# Side-chain replacements in a minibinder against a family 2 glycosyl transferase

The target was glycosyl transferase family 2 from Cyanobacteriota.

Target sequence: MPTNFYDDLIDNPTPRCPCMLVLDVSGSMDGEPIKELNEGVNQFIQAVMQDDFASYAVDIGIITFGGKAQEIVPIKSVQQVDVSTLSATGSTPMGEAVNKAIQVLEKRKQEYKNSGVSYYQPWLVLMSDGEPTDNYKVAATKLRQLAETRKMLVIAVGIGDSCNFSKLSEFCPSDNPPRQLTGLKFQEFFKWLSQSVGEVITKSTPGVSFQATQSTNGWESF

Starting binder sequence: MLTYEEAKEKMLELLLEAIKRIGELKEVDAQSLRFLAFFIKNYSKLVANPGISDKEASEAYKYFRMIFKAFLLYVKNYKEELKKKEEAENN

Computed backbone of the complex, before any changes:
Amino acid sequence: MPTNFYDDLIDNPTPRCPCMLVLDVSGSMDGEPIKELNEGVNQFIQAVMQDDFASYAVDIGIITFGGKAQEIVPIKSVQQVDVSTLSATGSTPMGEAVNKAIQVLEKRKQEYKNSGVSYYQPWLVLMSDGEPTDNYKVAATKLRQLAETRKMLVIAVGIGDSCNFSKLSEFCPSDNPPRQLTGLKFQEFFKWLSQSVGEVITKSTPGVSFQATQSTNGWESF
Amino acid sequence: MLTYEEAKEKMLELLLEAIKRIGELKEVDAQSLRFLAFFIKNYSKLVANPGISDKEASEAYKYFRMIFKAFLLYVKNYKEELKKKEEAENN
């Protein structure tokens, strides 16, 4: 496939919104959780692709953590993203995944700067059904500090009753704590996410901090 | 479906409108100029290739128009940000 048209910051002048999905695919996700996650991720990409502005403005990267942290989609225009089916396996190296995500986003910000492309506050979406199995605290402190200084929008989502929200909250600023996903409603979450990204692109300029304001009644437990 | 000549005329209208809108800004930023550079480059490419099919010209116009919609949205938001800055400076 000739991908140079969309892999490149040269021809599309639209300001970019980088969105990094950092997804738990550890062994506890096996079965319905991983199936619903796959459906939700695919639905998110399709929803962004069907939005006229978002399809030219949104860059998506995907890192999974299950046994090890893996960059399965290098961050690039959503128009060029193709996601293979995710499989559940292994432990929960959440700190490793977050460190890798921060590195990917910092590199992308430099690519934007080198190409003269404006960009919105980066988004990092962290989803987990358990707790870190690695030494995560340095990564958590770094991510929280980026969120507190508004250099990153962090959306952390705990899946099910076994998620350690105390440890997940270490990755988040105090004004945007982790949110709990009702059941396995990944599709409702990712629909909300696509609408929230679309709102940023239509209602703000690059360089202005933005908080998502869409209702989460469909997917968030209280 | 547009003919090549129709696509060319419509793309010129959008380019001229972009120039007008940028000229109305109290402060022009690099991002607005990046949009303008896109419009100039892509209009020039169309003009330089009169042998392309009407279908190809129509697709070029559709892409150009999509970016022009993004431009209008950007400029609208940017004007509002400039207005907020002016109001904050005046109390």
């Amino acid at each position: 496939m000739p991908t140079n048209f969309y892999d490149d910051l040269i021809d599309n002048p639209t300001p970019r919104c980088p969105c990094m999905l950092v997804l738990d695919v550890s062994g506890s996700m096996d079965g319905e959780p991983i199936k619903e996650l796959n459906e939700g991720v695919n639905q998110f990409i399709q929803a962004v692709m069907q939005d006229d502005f978002a399809s030219y403005a949104v860059d998506i990267g995907i890192i999974t953590f299950g046994g090890k942290a893996q960059e399965i989609v290098p961050i690039k225009s959503v128009q060029q993203v193709d996601v293979s089916t995710l499989s559940a396996t292994g432990s929960t190296p959440m700190g490793e995944a977050v460190n890798k995500a921060i590195q990917v986003l910092e590199k992308r910000k430099q690519e934007y700067k080198n190409s003269g492309v404006s960009y919105y506050q980066p988004w990092l979406v962290l989803m987990s059904d358990g707790e870190p199995t690695d030494n995560y605290k340095v990564a958590a402190t770094k991510l929280r500090q980026l969120a507190e200084t508004r250099k990153m929008l962090v959306i952390a989502v705990g899946i099910g009753d076994s998620c350690n929200f105390s440890k997940l909250s270490e990755f988040c600023p105090s004004d945007n704590p982790p949110r709990q996903l009702t059941g396995l409603k990944f599709q409702e979450f990712f629909k909300w996410l696509s609408q929230s990204v679309g709102e940023v692109i239509t209602k703000s300029t690059p360089g202005v901090s933005f908080q998502a304001t869409q209702s989460t009644n469909g997917w968030e437990s209280f | 479906m547009l003919t090549y000549e129709e696509a060319k005329e419509k793309m010129l209208e959008l380019l001229l409108e972009a120039i007008k809108r940028i000229g109305e800004l109290k402060e022009v930023d690099a991002q607005s100029l990046r949009f303008l550079a896109f419009f100039i480059k892509n209009y020039s490419k169309l003009v330089a290739n009169p042998g392309i099919s009407d279908k190809e010209a129509s697709e070029a116009y559709k892409y150009f128009r999509m970016i022009f919609k993004a431009f209008l949205l950007y400029v609208k938001n940017y004007k509002e940000e400039l207005k907020k800055k002016e109001e904050a400076e005046n109390n």

All structures and binding effects described here were predicted by computer, and none was measured in a laboratory.

## The binder's loop and helical face

The first variant, E27K, was predicted to be harmless but no improvement. Neither glutamate nor lysine at this binder loop position kept a stable contact with the target, which probably explains why reversing the charge mattered little. The starting design remained the running best.

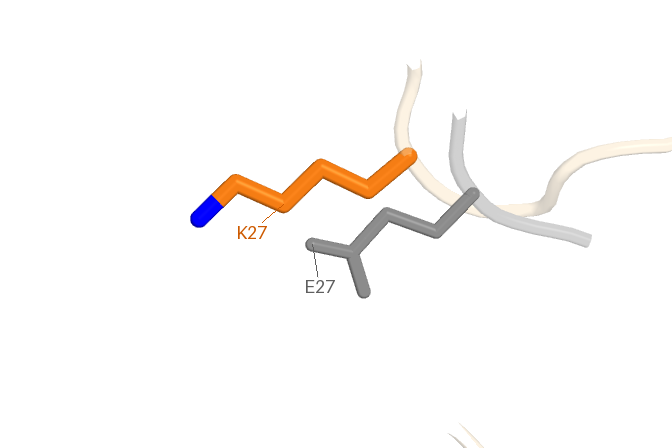
E27K, with the old side chain in gray and the new one in orange; target residues, otherwise blue, are too distant to appear. In every panel, a dashed line is a polar contact in that particular model; the discussion ignores those that don't recur across predictions.

I67L, in helix 3, ranked about the same and was not kept. Isoleucine lay against target P13 and Y56, whereas leucine retained only P13, apparently enough for a hydrophobic side chain of equal size.

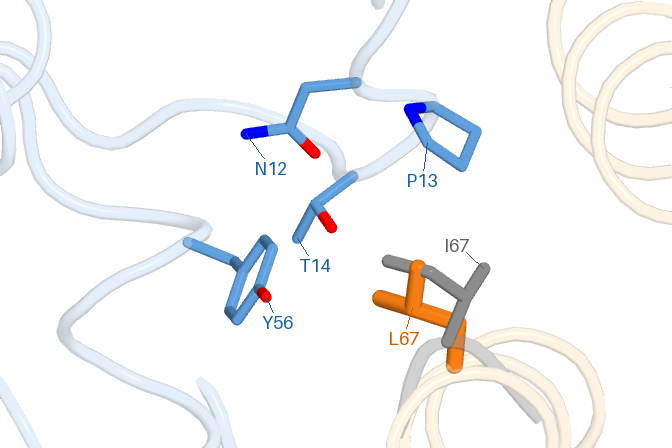
I67L beside target N12, P13, T14 and Y56.

F38Y+Y63R was predicted to boost binding and became the running best. In helix 2, the ring at position 38 still rested on target P13, and in helix 3, arginine took over tyrosine's packing against target Y56. These unchanged partners did not explain the gain, and neither replacement could be credited alone.

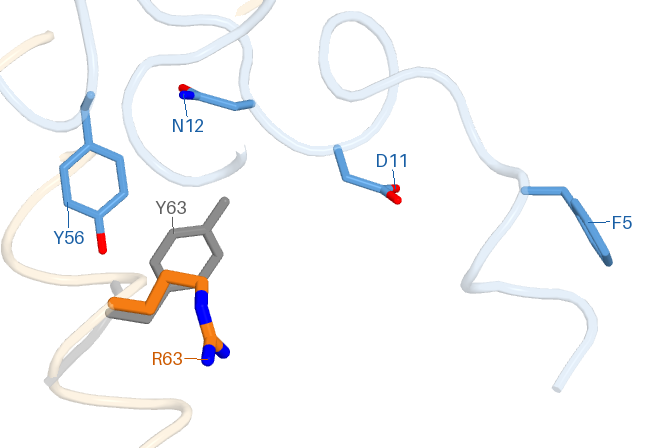
Y63R among target F5, D11, N12 and Y56.

## Hydrogen bonds to the target's loops

Q31M+M66N was a poorer predicted binder than the running best. Binder Q31, in helix 2, had formed hydrogen bonds with the backbone of target P13 and S118 and with the S118 side chain. Methionine offered only packing against target P13 and P15, while asparagine at position 66 in helix 3 stayed against target D52 and Y56. The missing bonds were a plausible cause, though not an isolated one.

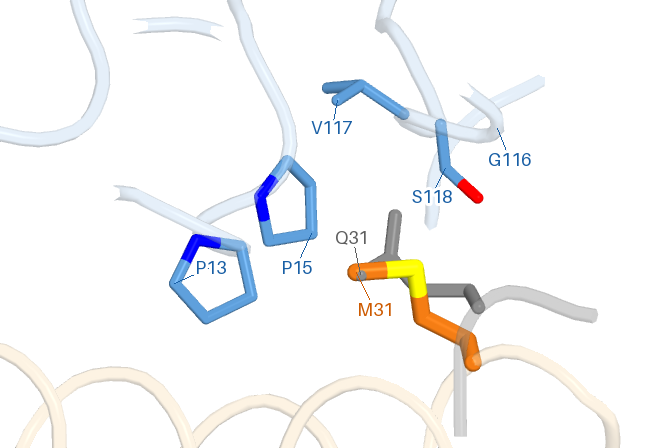
Q31M near target P13, P15 and S118.

R63V+N77D, both in helix 3, ranked worse and was dropped. Valine still touched target Y56, while aspartate traded a hydrogen bond to the backbone of target S204 for one to T205. Binder L73, Y74 and E81 also lost their respective packing against target T202, P15 and T205, suggesting a looser fit along this end of the helix.

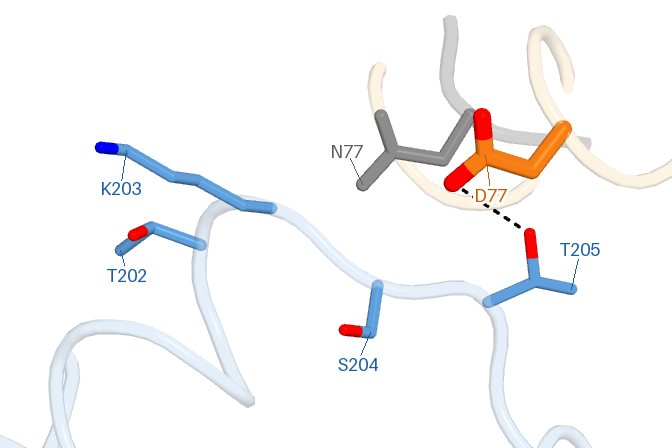
N77D alongside target T202, K203, S204 and T205.

## The surface around target P13, F53 and Y56

A70I was predicted to be helpful and joined the running best. The alanine in helix 3 had only grazed target T14 and F53, whereas isoleucine packed against both and also reached Y56. The larger hydrophobic side chain probably filled an underused space beside the two aromatic rings.

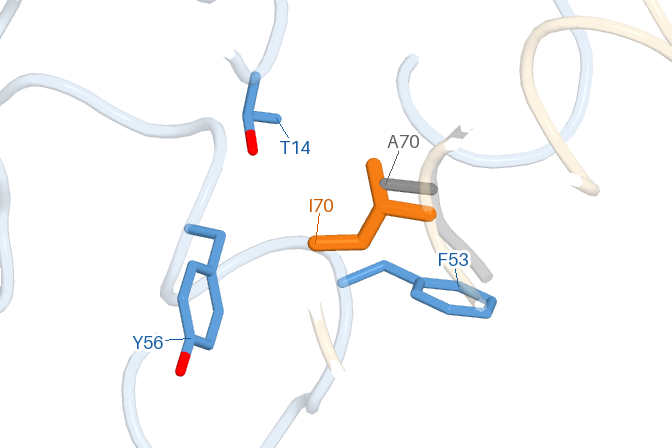
A70I facing target T14, F53 and Y56.

R34E+Y74A was predicted to diminish binding. In helix 2, arginine had donated hydrogen bonds to the backbone of target L9 and S115 and lain against P13 and V117; glutamate touched only target G116. In helix 3, alanine gave up the tyrosine's contact with target P15. Binder Q31 lost its backbone bonds too, so several losses could have contributed.

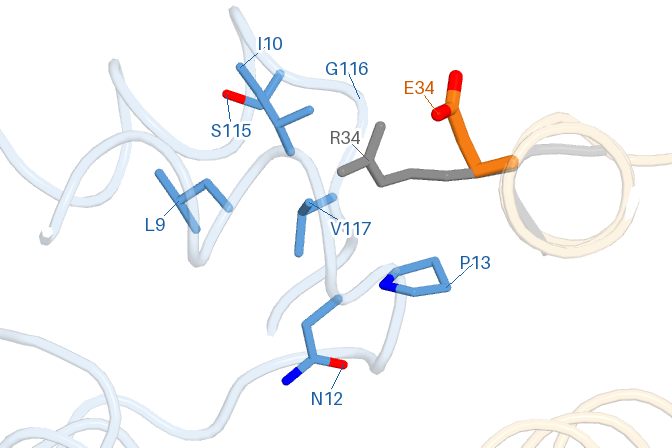
R34E with target L9, P13, S115, G116 and V117.

Q31W+M66R also ranked worse than the running best. Tryptophan leaned on target G116 and S118 without reproducing glutamine's hydrogen bonds. Arginine gained a salt bridge to target D52 but lost the contact that methionine now made with target F53. The new charge pair apparently could not offset these losses.

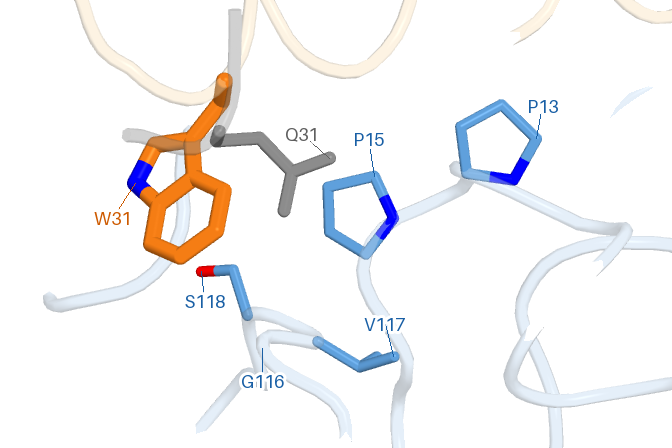
Q31W near target P13, P15, G116 and S118.

M66Y+Y78R, both in helix 3, was predicted to be harmful. Tyrosine at position 66 hydrogen-bonded to the backbone and side chain of target D52 but no longer packed against F53, while position 78 only brushed target T205 with either residue. Binder K69 gained contacts with target D52 and F53, yet the variant still fell short. Flexible methionine may have fitted better than a rigid ring, although Y78R could not be excluded as a cause.

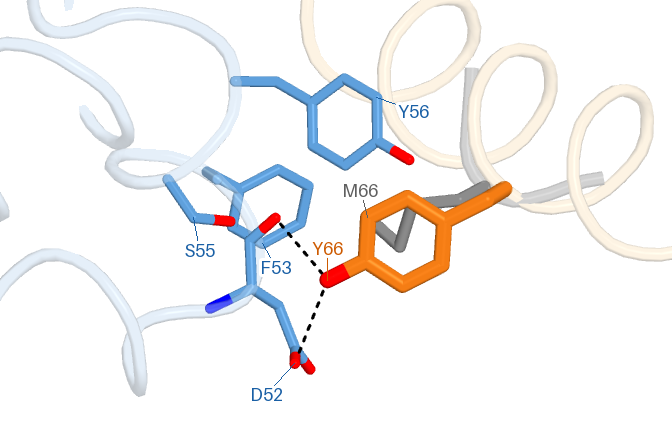
M66Y beside target D52, F53, S55 and Y56.

Q31Y+I67V was a far poorer predicted binder. Tyrosine lay along target G116, V117 and S118 with none of glutamine's hydrogen bonds, while the smaller valine still reached target P13 and Y56. Binder F35 lost its contact with target T14, and binder R63 lost a bond to the target D11 backbone that it made in the running best. The disturbance thus seemed to spread beyond the replaced residues.

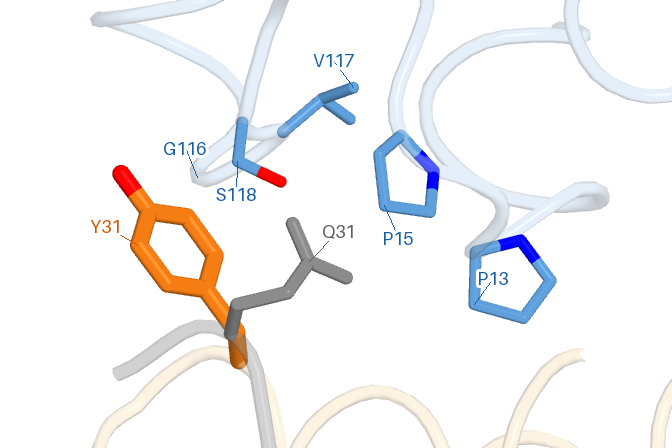
Q31Y with target P13, P15, G116, V117 and S118.

R63Y+M66I ranked worse, leaving the running best unchanged. The restored tyrosine made no bond to the target D11 backbone and scarcely reached Y56. Isoleucine kept target Y56 but lost D52 and F53, perhaps because its branched side chain lacks methionine's reach. Either replacement could have been responsible.

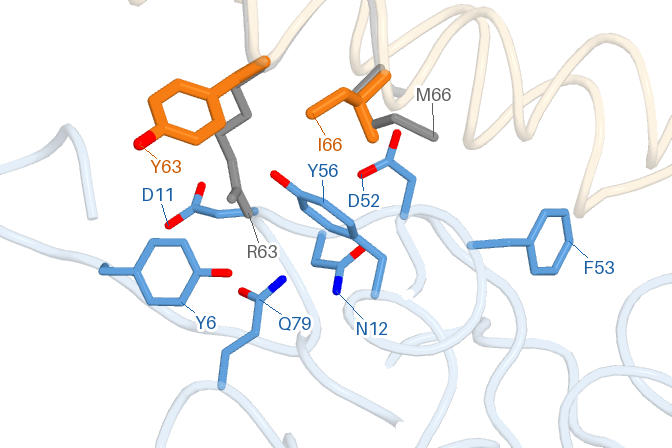
R63Y+M66I among target D11, D52, F53, Y56 and Q79.

Q31M+I67H was predicted to diminish binding sharply. Methionine again removed the hydrogen bonds at position 31. Histidine stayed against target P13 and Y56 and added a bond to N12, but placed a polar ring in a largely hydrophobic site. As with Q31Y+I67V, binder F35 lost target T14 and binder R63 lost its bond to target D11, suggesting that changing positions 31 and 67 together unsettled both helices.

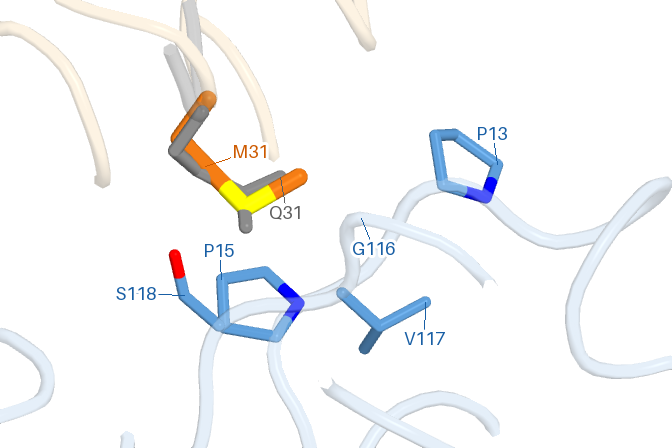
Q31M beside target P13, P15, G116 and S118.

## Charged positions along the helices

R34E alone was predicted to be harmless, ranking roughly level with the running best, and was not adopted. Glutamate again touched only target G116, the bonds to the target L9 and S115 backbone disappeared, and binder K41 lost its salt bridge to target D11. The contacts did not explain this tolerance. By inference, the earlier penalty for R34E+Y74A came from Y74A or from the combination.

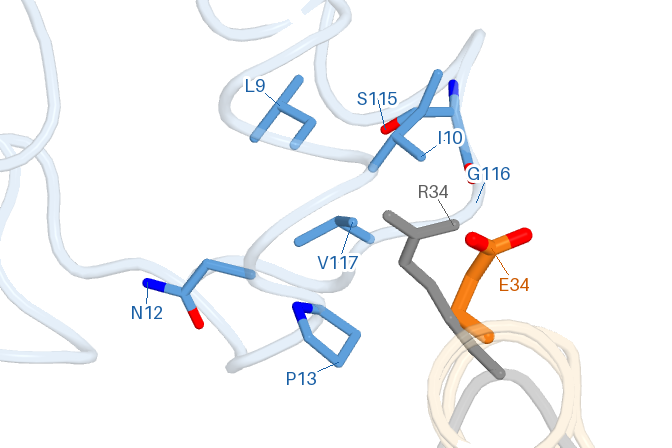
R34E near target L9, I10, P13, S115 and G116.

R63I+I70V ranked far worse and was discarded. Isoleucine at position 63 lost arginine's bond to the target D11 backbone and hardly met Y56. Valine at position 70, one carbon smaller than isoleucine, kept target T14 but no longer reached F53 or Y56. Both replacements thus withdrew from the target's aromatic patch, a likely reason for the drop, though their shares could not be separated.

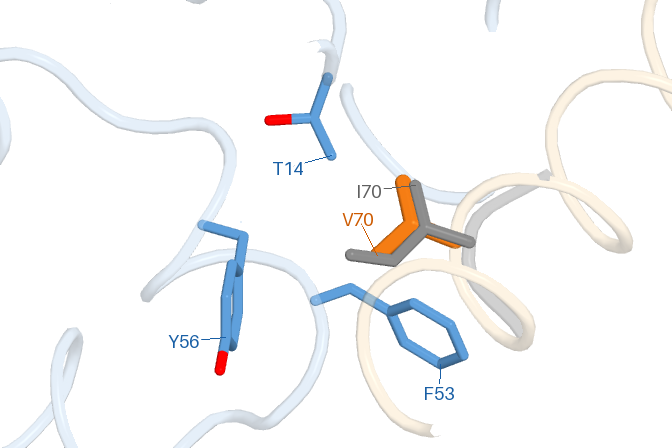
I70V facing target T14, F53 and Y56.

N42E+Y78K was a better predicted binder and became the running best. In helix 2, asparagine had made no lasting target contact, and glutamate brought a negative charge near target D11, which would ordinarily be unfavorable. Lysine, like tyrosine, only skimmed target T205, so the direct contacts did not account for the gain. Binder Y74 and E81 gained packing against target T205 and V208, respectively, hinting that helix 3 had settled more closely, although binder R34 lost target V117.

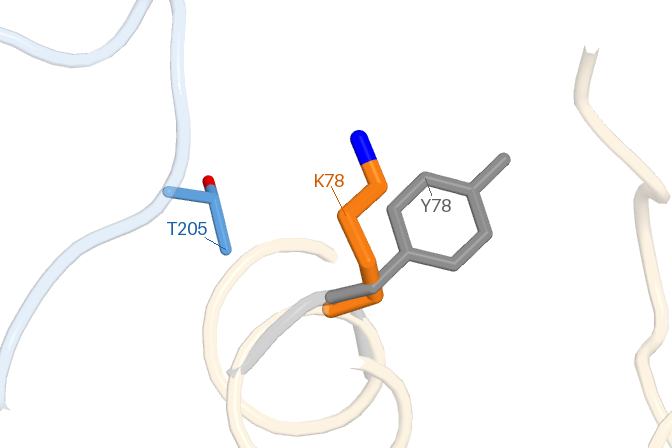
Y78K next to target T205.

## The whole interface

The best design overall carried F38Y+N42E+Y63R+A70I+Y78K. It ranked far better than the starting design, and its interface was predicted with confidence.

Final binder sequence: MLTYEEAKEKMLELLLEAIKRIGELKEVDAQSLRFLAYFIKEYSKLVANPGISDKEASEAYKRFRMIFKIFLLYVKNKKEELKKKEEAENN

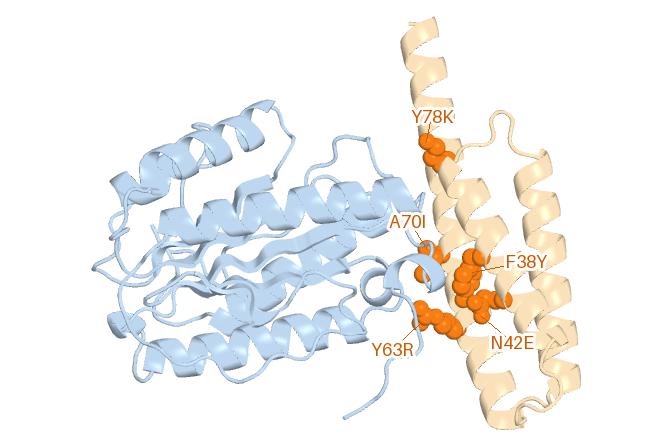
The final complex, with the target in pale blue, the binder in pale orange and side chains that differ from the start as orange spheres.

The predictions favored a hydrophobic binder face spread over two helices. The binder's aromatic F35, Y38 and Y74 covered the target loop from P13 to P15, while binder M66, I67, I70 and L73 covered target F53 and Y56. Isoleucine in place of alanine at position 70 was the only gain traced to a single replacement, and position 67 tolerated leucine.

Around that face, the predictions favored polar side chains that reached the target's backbone: binder Q31 to target P13 and S118, binder R63 to target D11, and binder N77 to target T202. Arginine at position 34 proved replaceable despite its bonds, and binder E42 and K78 were favored as a pair for unclear reasons.

The changes to avoid were hydrophobic or aromatic residues at binder position 31, replacement of R63 or M66, valine or histidine at 67, smaller side chains at 70 or 74, and aspartate at 77. These cautions were inferences, since each came from variants carrying two replacements.